The target was an EfeO-type cupredoxin-like domain-containing protein from Sulfitobacter, possibly a single domain of it, with the sequence: MLSSYRKSAGALALALSVCAASAMAENRNVLIVDGAYFPALSHVQPGDQVVFTNNATGSHTITGEGDAWTSDAIPVNGSYTLDITAETPTTFSGQTLEEPAFEGAISFD

The starting binder was a nanobody, numbered here sequentially along its chain rather than by an antibody scheme: QVQLQESGGGLVQAGGSLRLSCAVSGIRVSELVTYWYRQAPGKQRELVAIINEDVPYPYADSAKGRFTISRDNTKNTVYLQMDNLKPEDTAVYYCNAFRRGSVYWGQGTQVTVSS

Backbone model:
Amino acid sequence: MLSSYRKSAGALALALSVCAASAMAENRNVLIVDGAYFPALSHVQPGDQVVFTNNATGSHTITGEGDAWTSDAIPVNGSYTLDITAETPTTFSGQTLEEPAFEGAISFD
Amino acid sequence: QVQLQESGGGLVQAGGSLRLSCAVSGIRVSELVTYWYRQAPGKQRELVAIINEDVPYPYADSAKGRFTISRDNTKNTVYLQMDNLKPEDTAVYYCNAFRRGSVYWGQGTQVTVSS
Repeated sequence: MLSSYRKSAGALALALSVCAASAMAENRNVLIVDGAYFPALSHVQPGDQVVFTNNATGSHTITGEGDAWTSDAIPVNGSYTLDITAETPTTFSGQTLEEPAFEGAISFD
Repeated sequence: QVQLQESGGGLVQAGGSLRLSCAVSGIRVSELVTYWYRQAPGKQRELVAIINEDVPYPYADSAKGRFTISRDNTKNTVYLQMDNLKPEDTAVYYCNAFRRGSVYWGQGTQVTVSS
């Protein structure tokens, strides 16, 4: 079972069907506040999830660099879960109504 | 290269005031989103305040009305003014900044509030 989930083993990936690594994934929490993401930079690996929680005063939409992904509108006190892959762009940005746009990032280190 | 250096911590009696400074070098402070957060012994790190585009966001409920974040672009420094200090404010206070996918850290400054 666990050997089929080892995403870091390239030879195993070629020999086995790709399975979601969510059973081994870690959740990274990002708080959306007025004017910023907290933390602004999250350290992740492919297979992790980033959970955004909207604690700002208005609805917030996040877009990954190059429109690679979007959360659509996250209501106040709502959340959005981003599944991280090796192709997920490292920056994202968004805006809460009447606030300046602001940026966050992920790092694969 | 970008560096952040905190100062202004120390020992203060309850009800007193301190002003923390985060001196920035290597980049204009106006290009950063700057955070103050704190960590008390045995507690999780807590966001205190943010300044972005000269707009302050006091965040922590315990700090609202008592703490004020500000920025002086001529001194390239971000401040945290802390008034009416309480023993519960005892913590290491950290300055942290973000710009275009890069994060910068200060070393932290100890604030100790005696009763």

The site spanned strands and loops of the target, mainly from Val33 to Leu41 and from Glu99 to Ala105, and mixed nonpolar side chains with exposed backbone and acidic groups. All structures and outcomes described here came from structure prediction, and none was measured experimentally.

In the starting complex, Tyr35 of the binder's CDR1 lay against the target's Ala36, Phe38 and Ala40 and hydrogen-bonded to the backbone of its Tyr37. CDR2 met the target around Val33, Gly35 and Glu99. In CDR3, Phe98 covered the target's Ala40 and Glu103 to Ala105, while Val103 rested on its Leu41. Each step introduced substitutions into the best design so far, called the template, and was judged against it.

The first step combined Asp54Tyr and Pro56Arg in CDR2, and computed binding went down sharply. Neither original residue had maintained contact with the target, and the variant could not be placed reliably, so contacts offered no explanation. The starting design remained the template.

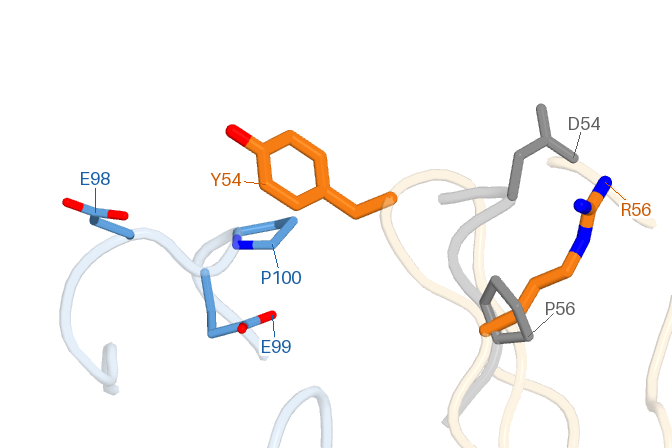
Asp54Tyr and Pro56Arg laid onto the earlier pose near the target's Glu98, Glu99 and Pro100, with old side chains in gray, new ones in orange and target residues in blue. These views use one predicted model apiece and draw its polar contacts as dashes; the description keeps to bonds found in a majority of the models.

Arg99Gly, in CDR3, was predicted to destabilize the complex severely. The arginine had no lasting contact with the target, yet without it no dependable binding mode emerged. Glycine gives a backbone much more freedom, so the substitution may have loosened the loop carrying the binder's Phe98.

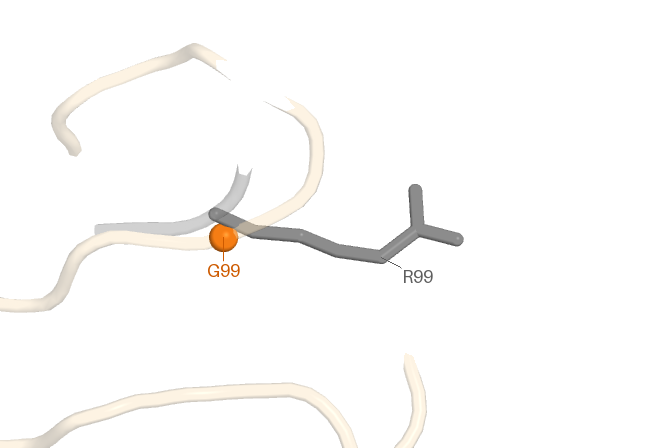
Arg99Gly laid onto the earlier pose, with no target residue near enough to be drawn.

The next step paired Pro56Arg with Pro58Val in CDR2, and the predicted effect was strongly positive. Neither proline had engaged the target consistently. Arg56 now lay against the target's Asp34 and Glu99, forming a salt bridge with the latter, and Val58 met its Val33 and Asp34. The binder shifted, bringing its Asn52 against the target's Gly35 and its Asp54 against Pro100, while its Tyr35, Ile50 and Tyr57 gave up some packing.

A positive charge suited this acidic patch, and replacing the prolines may have let the backbone adjust. Arg56 had also been present in the first step, however, so the gain could not be assigned to it alone. The pair was carried forward in the new template.

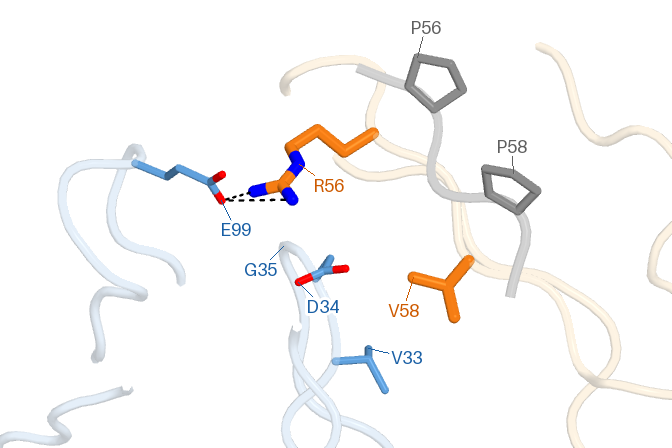
Pro56Arg and Pro58Val beside the target's Val33, Asp34, Gly35 and Glu99.

Asp54Tyr alone, in CDR2, left computed binding essentially unchanged. The tyrosine rested on the target's Pro100 as the aspartate had, while the binder's Tyr35 lost touch with the target's Phe38. Aromatic rings often stack well on proline, but no net advantage appeared, and the template was retained.

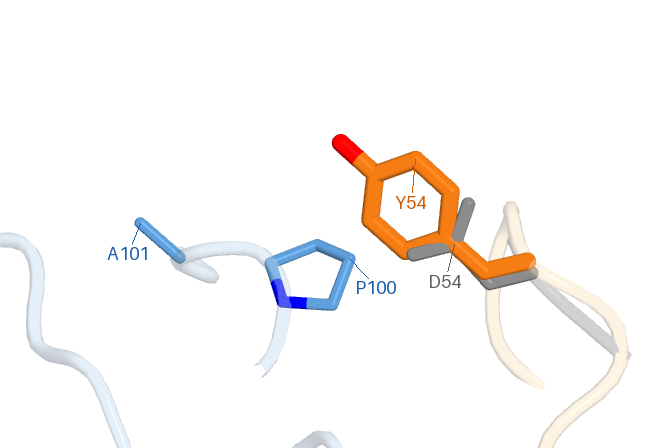
Asp54Tyr next to the target's Pro100 and Ala101.

Phe98His and Gly101Leu, both in CDR3, were together predicted to diminish binding greatly. Phe98 had covered the target's Ala40 and Glu103 to Ala105, and Gly101 had only grazed its Leu41, Thr91 and Ala105. The variant had no reliable placement. Histidine may have been too polar for this patch, or leucine too bulky for the space left by glycine.

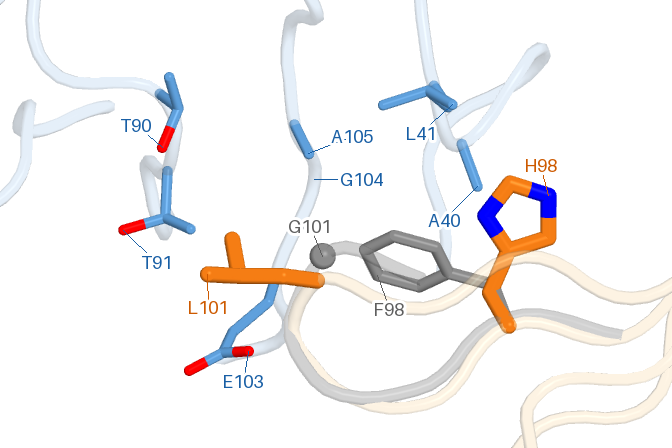
Phe98His and Gly101Leu laid onto the earlier pose near the target's Ala40, Leu41, Thr91 and Glu103 to Ala105.

When Arg99Gly was tested on the current template, computed binding again fell steeply. Neither arginine nor glycine held a contact with the target, so the interface itself did not explain the loss. Its recurrence in a second background suggested that the binder's Arg99 supported the shape of CDR3.

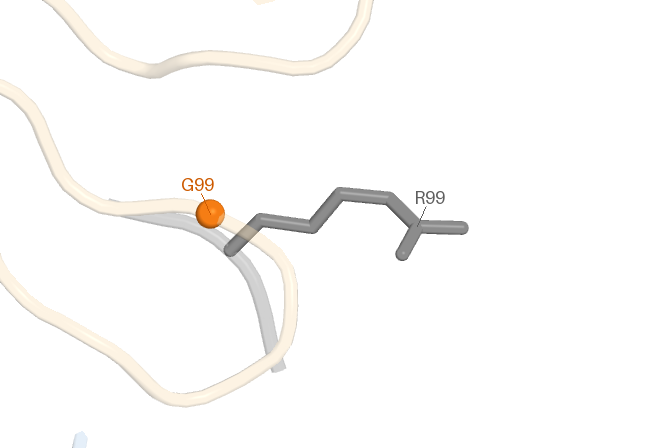
Arg99Gly, with no target residue within drawing range.

For Phe98Trp in CDR3, the predicted effect was strongly negative. The phenyl ring had fitted over the target's Ala40 and Glu103 to Ala105, whereas the tryptophan variant yielded no trustworthy complex. The larger indole may have been difficult to seat on this surface, and phenylalanine stayed.

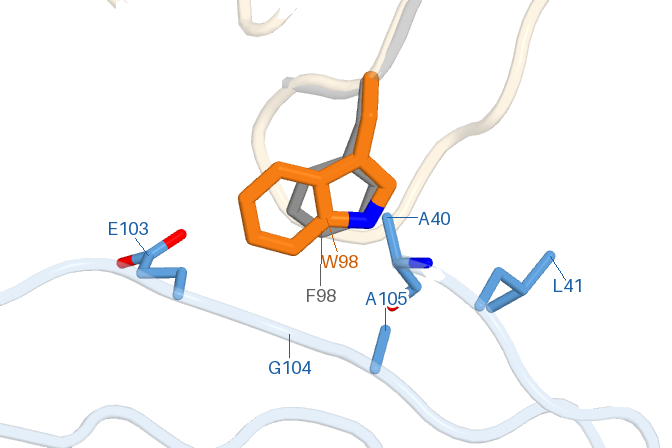
Phe98Trp laid onto the earlier pose near the target's Ala40, Leu41 and Glu103 to Ala105.

Asn52Ser, in CDR2, made no appreciable difference to computed binding and was not adopted. Serine still touched the target's Gly35 but lacked the asparagine's hydrogen bond to that backbone, and the binder's Asp54 lost contact with the target's Pro100. The hydrogen bond thus seemed dispensable when a small polar residue took over the position.

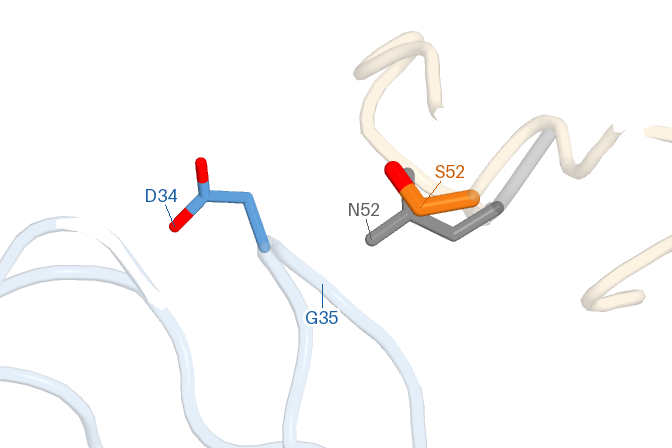
Asn52Ser beside the target's Asp34 and Gly35.

The CDR2 pair Asn52Arg and Asp54Pro was predicted to destabilize the complex markedly. Asn52 had bonded to the target's Gly35 and Asp54 had touched its Pro100, but the variant could not be positioned with confidence. A long arginine may have crowded a spot that accepted asparagine and serine, or proline may have distorted the loop.

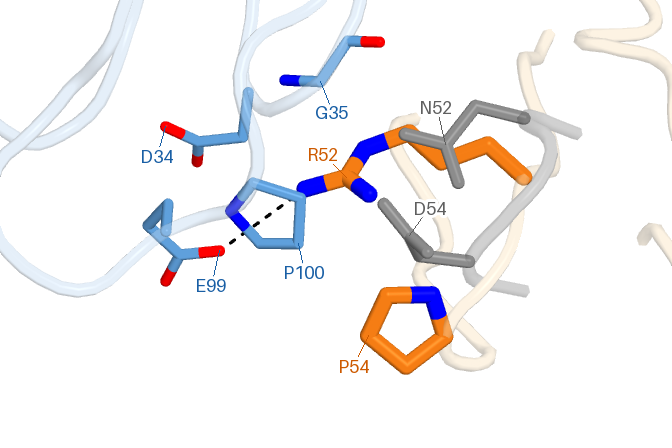
Asn52Arg and Asp54Pro near the target's Asp34, Gly35, Glu99 and Pro100.

With Asp54Gly and Val58Ser in CDR2, computed binding went down. Gly54 no longer reached the target's Pro100, and Ser58 kept the valine's contact with the target's Val33 but not with Asp34. Both substitutions reduced the surface available for packing, which plausibly explained the decline, although their shares could not be separated.

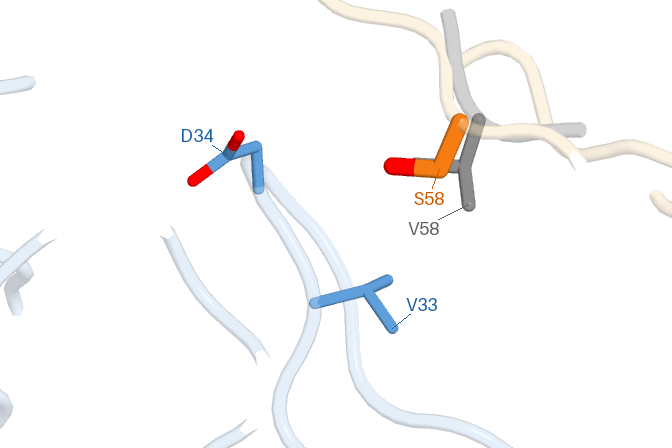
Val58Ser beside the target's Val33 and Asp34.

Arg56Ile in CDR2, combined with Gly101Ser in CDR3, had a large negative predicted effect. No credible binding mode remained. Isoleucine could not reproduce the arginine's salt bridge to the target's Glu99 or complement the neighboring Asp34, making lost charge pairing a likely cause. Serine also replaced a glycine that skimmed the target's Leu41, Thr91 and Ala105, and could have contributed.

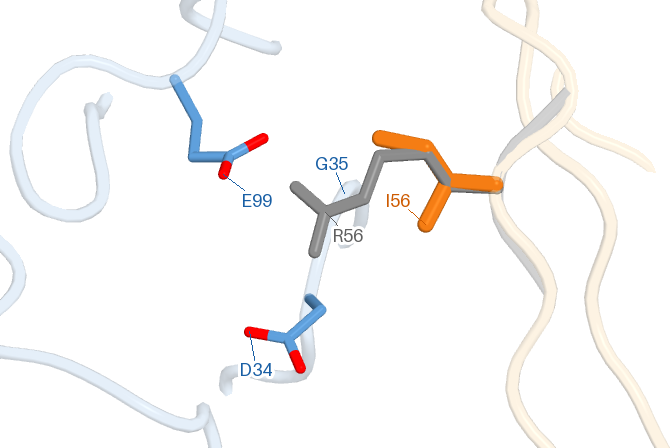
Arg56Ile near the target's Asp34, Gly35 and Glu99.

Val33Ile in CDR1 and Asp54Tyr in CDR2 were predicted to diminish binding. The isoleucine pressed against the target's Ala36, which the valine had only brushed, and Tyr54 kept the contact with the target's Pro100. Because Asp54Tyr alone had been neutral on this template, the loss pointed to Val33Ile. Its extra carbon may have crowded the interface instead of filling a gap.

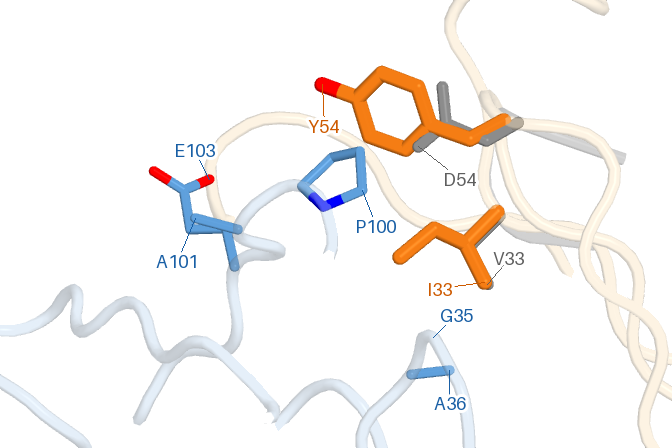
Asp54Tyr and Val33Ile with the target's Gly35, Ala36, Pro100, Ala101 and Glu103.

Phe98Tyr, in CDR3, was predicted to stabilize the complex. The ring preserved its packing on the target's Ala40 and Glu103 to Ala105, and the tyrosine added hydrogen bonds to the target's Glu103 and the backbone of Gly104. The backbone of the binder's Gly101 also bonded to that glutamate. A hydroxyl apparently satisfied nearby polar groups without sacrificing the fit of the ring, and this variant became the template.

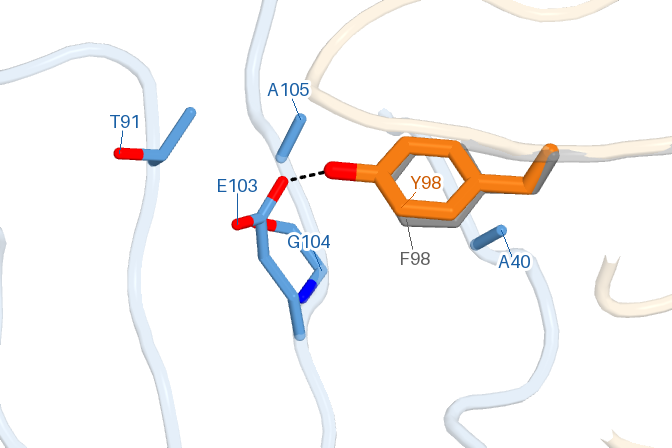
Phe98Tyr against the target's Ala40, Thr91 and Glu103 to Ala105.

Computed binding went up when Asp54Tyr in CDR2 was combined with Val103Glu in CDR3. Tyr54 took over the contact with the target's Pro100. The binder's new Glu103 lay on the target's Leu41, as the valine had, and also hydrogen-bonded to its His43. Glutamate can pack through its methylene groups while its carboxylate reaches a polar partner. The earlier neutrality of Asp54Tyr suggested that Val103Glu mattered more, but it was not tested alone. Both entered the template.

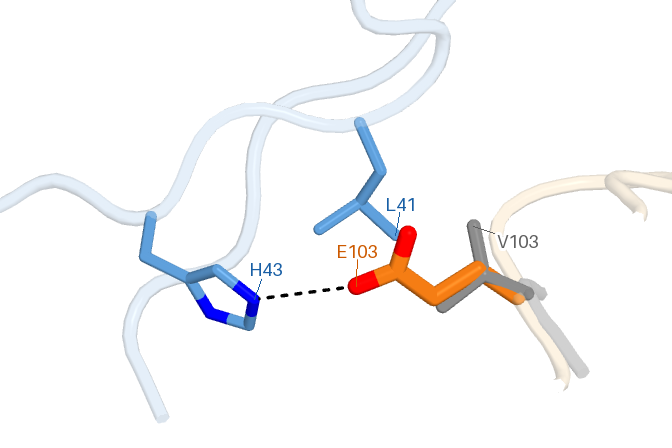
Val103Glu beside the target's Leu41 and His43.

Tyr98Phe with Arg99Gly, in CDR3, was predicted to diminish binding severely. Phe98 kept the ring's packing but lost the hydrogen bond to the target's Glu103, which Gly99 scarcely reached. The binder's Tyr35 also parted from the target's Phe38, and the bond to the target's His43 disappeared. Given its two earlier results, Arg99Gly was the likelier main cause.

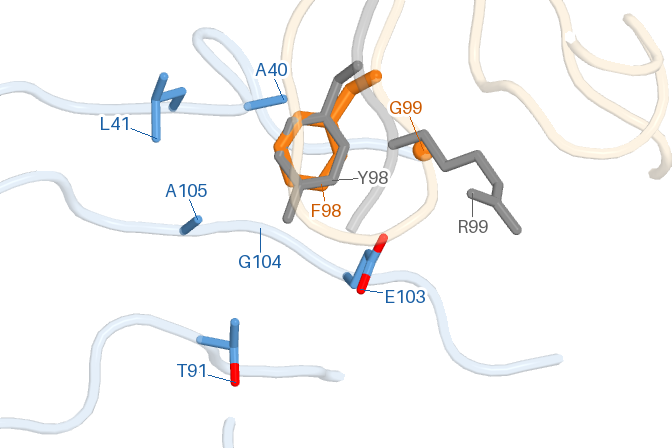
Tyr98Phe and Arg99Gly near the target's Ala40, Leu41, Thr91 and Glu103 to Ala105.

Glu31Leu in CDR1, together with Tyr98Phe in CDR3, left computed binding about level, and the template stood. The binder's position 31 had no persistent target contact in either form. Phe98 packed as before, but the hydrogen bonds from the binder's positions 98 and 101 to the target's Glu103 were lost, as were the bond to its His43 and the contact between binder Tyr35 and target Phe38.

The contacts did not explain why these losses cost so little. Either Leu31 compensated indirectly or the hydroxyl mattered less in this background. The result also supported Arg99Gly as the source of the preceding decline.

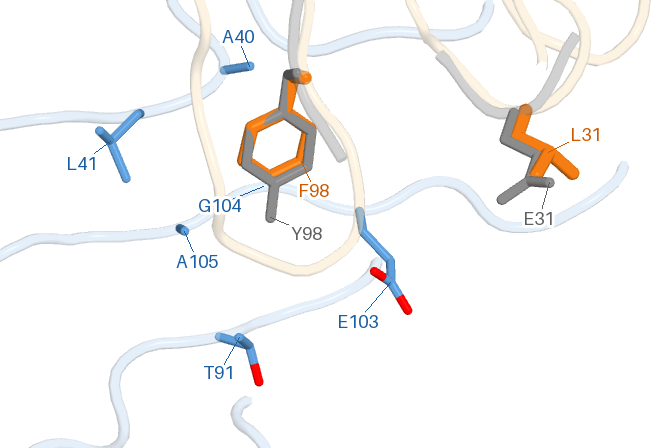
Tyr98Phe and Glu31Leu, shown with the target's Ala40, Leu41, Thr91 and Glu103 to Ala105.

The CDR3 substitutions Tyr98His and Ser102Asp sent computed binding sharply down. Tyr98 had both packed and hydrogen-bonded, while Ser102 had lightly touched the target's Leu41; the variant had no dependable placement. Histidine at position 98 had now accompanied two large losses, though never alone. Aspartate, for its part, may have been unfavorable near a leucine and the target's acidic Glu103.

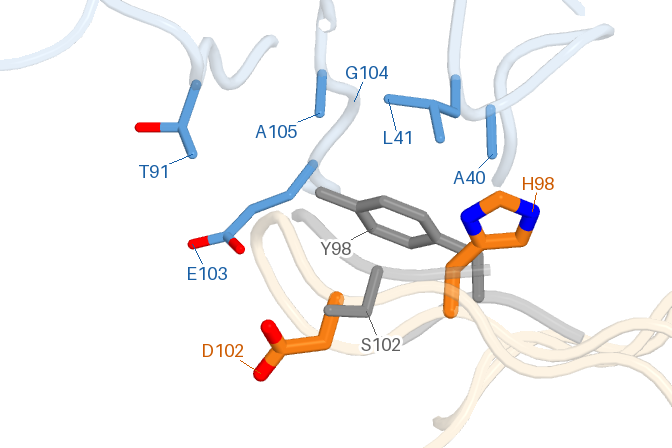
Tyr98His and Ser102Asp near the target's Ala40, Leu41, Thr91 and Glu103 to Ala105.

Tyr57Ile and Val58Tyr, in CDR2, were predicted to boost binding. Tyr57 had by now ceased to contact the target consistently, and Ile57 did not do so either. Tyr58 rested on the target's Val33, as the valine had, and the binder's Arg56 gained contact with the target's Gly35. The broader ring may have covered Val33 better, or the pair may have settled the loop more favorably. Both were kept in the new template.

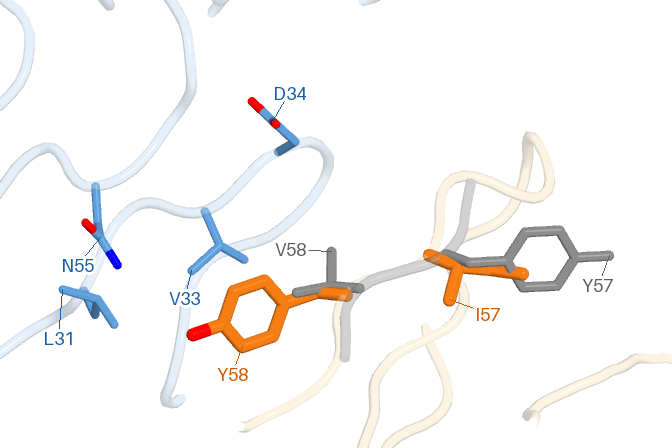
Val58Tyr and Tyr57Ile near the target's Leu31, Val33, Asp34 and Asn55.

For Tyr98Trp with Arg100His, in CDR3, the predicted effect was negative. Trp98 retained the ring contacts and extended to the target's Leu41, but replaced the tyrosine's hydrogen bonds with bonding to the backbone of the target's Glu103. His100 packed against and hydrogen-bonded to that glutamate, which Arg100 had hardly reached. These added contacts brought no predicted gain, consistent with the earlier poor showing of tryptophan, although removing a positive charge near the glutamate may also have mattered.

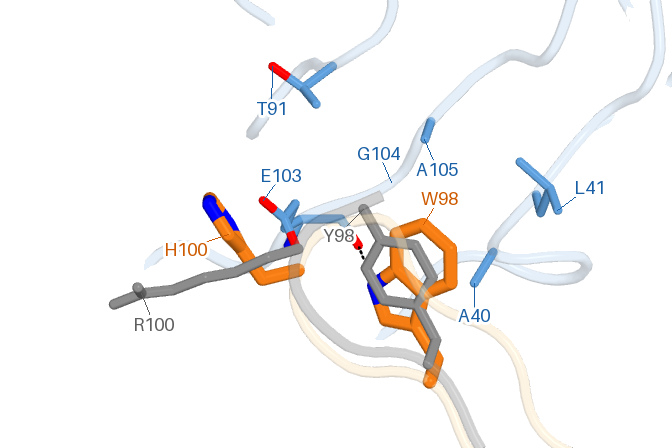
Tyr98Trp and Arg100His against the target's Ala40, Leu41, Thr91 and Glu103 to Ala105.

The best design overall therefore carried Asp54Tyr, Pro56Arg, Tyr57Ile, Pro58Tyr, Phe98Tyr and Val103Glu relative to the start. Its computed binding was far stronger than that of the starting nanobody, and its interface was predicted with confidence. Its sequence was: QVQLQESGGGLVQAGGSLRLSCAVSGIRVSELVTYWYRQAPGKQRELVAIINEYVRIYYADSAKGRFTISRDNTKNTVYLQMDNLKPEDTAVYYCNAYRRGSEYWGQGTQVTVSS

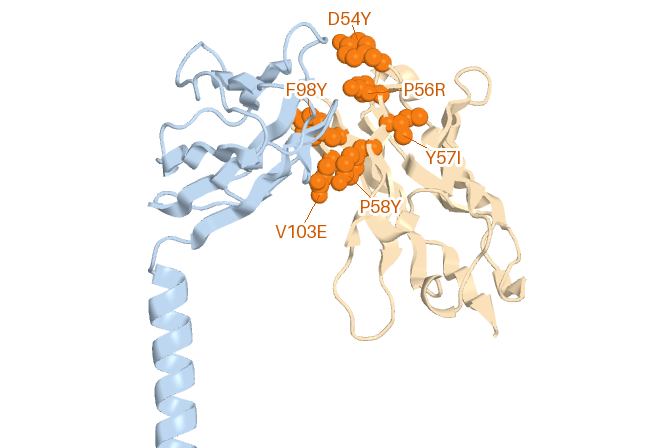
The whole final complex, with the target in pale blue, the binder in pale orange and side chains differing from the start as orange spheres.

Taken together, the predictions favored a binder that engaged the target through both CDR2 and CDR3. In CDR2 they favored arginine at position 56, which in the best design formed salt bridges with the target's Asp34 and Glu99, tyrosine at 58 over the target's Val33, and a small polar residue at 52 beside its Gly35. Either aspartate or tyrosine at 54 could meet the target's Pro100.

In CDR3 they favored a six-membered aromatic ring at position 98, with tyrosine preferred in the direct comparison, over the target's Ala40 and Glu103 to Ala105. Glutamate at the binder's position 103 suited the target's Leu41, although its bond to His43 did not persist in the best design. Between these regions, the binder's Tyr35 bonded to the backbone of the target's Tyr37, its Ile50 met the target's Ala36, and its framework Tyr37 and Leu47 covered the target's Phe38; none of these was varied.

The predictions argued most clearly against glycine at the binder's position 99, even though the arginine there made no lasting target contact, and against tryptophan at 98 or isoleucine at 33. More tentatively, since the evidence came from paired substitutions, they disfavored histidine at 98, loss of the charge at 56, arginine at 52, glycine or proline at 54, serine at 58, aspartate at 102 and replacement of Gly101.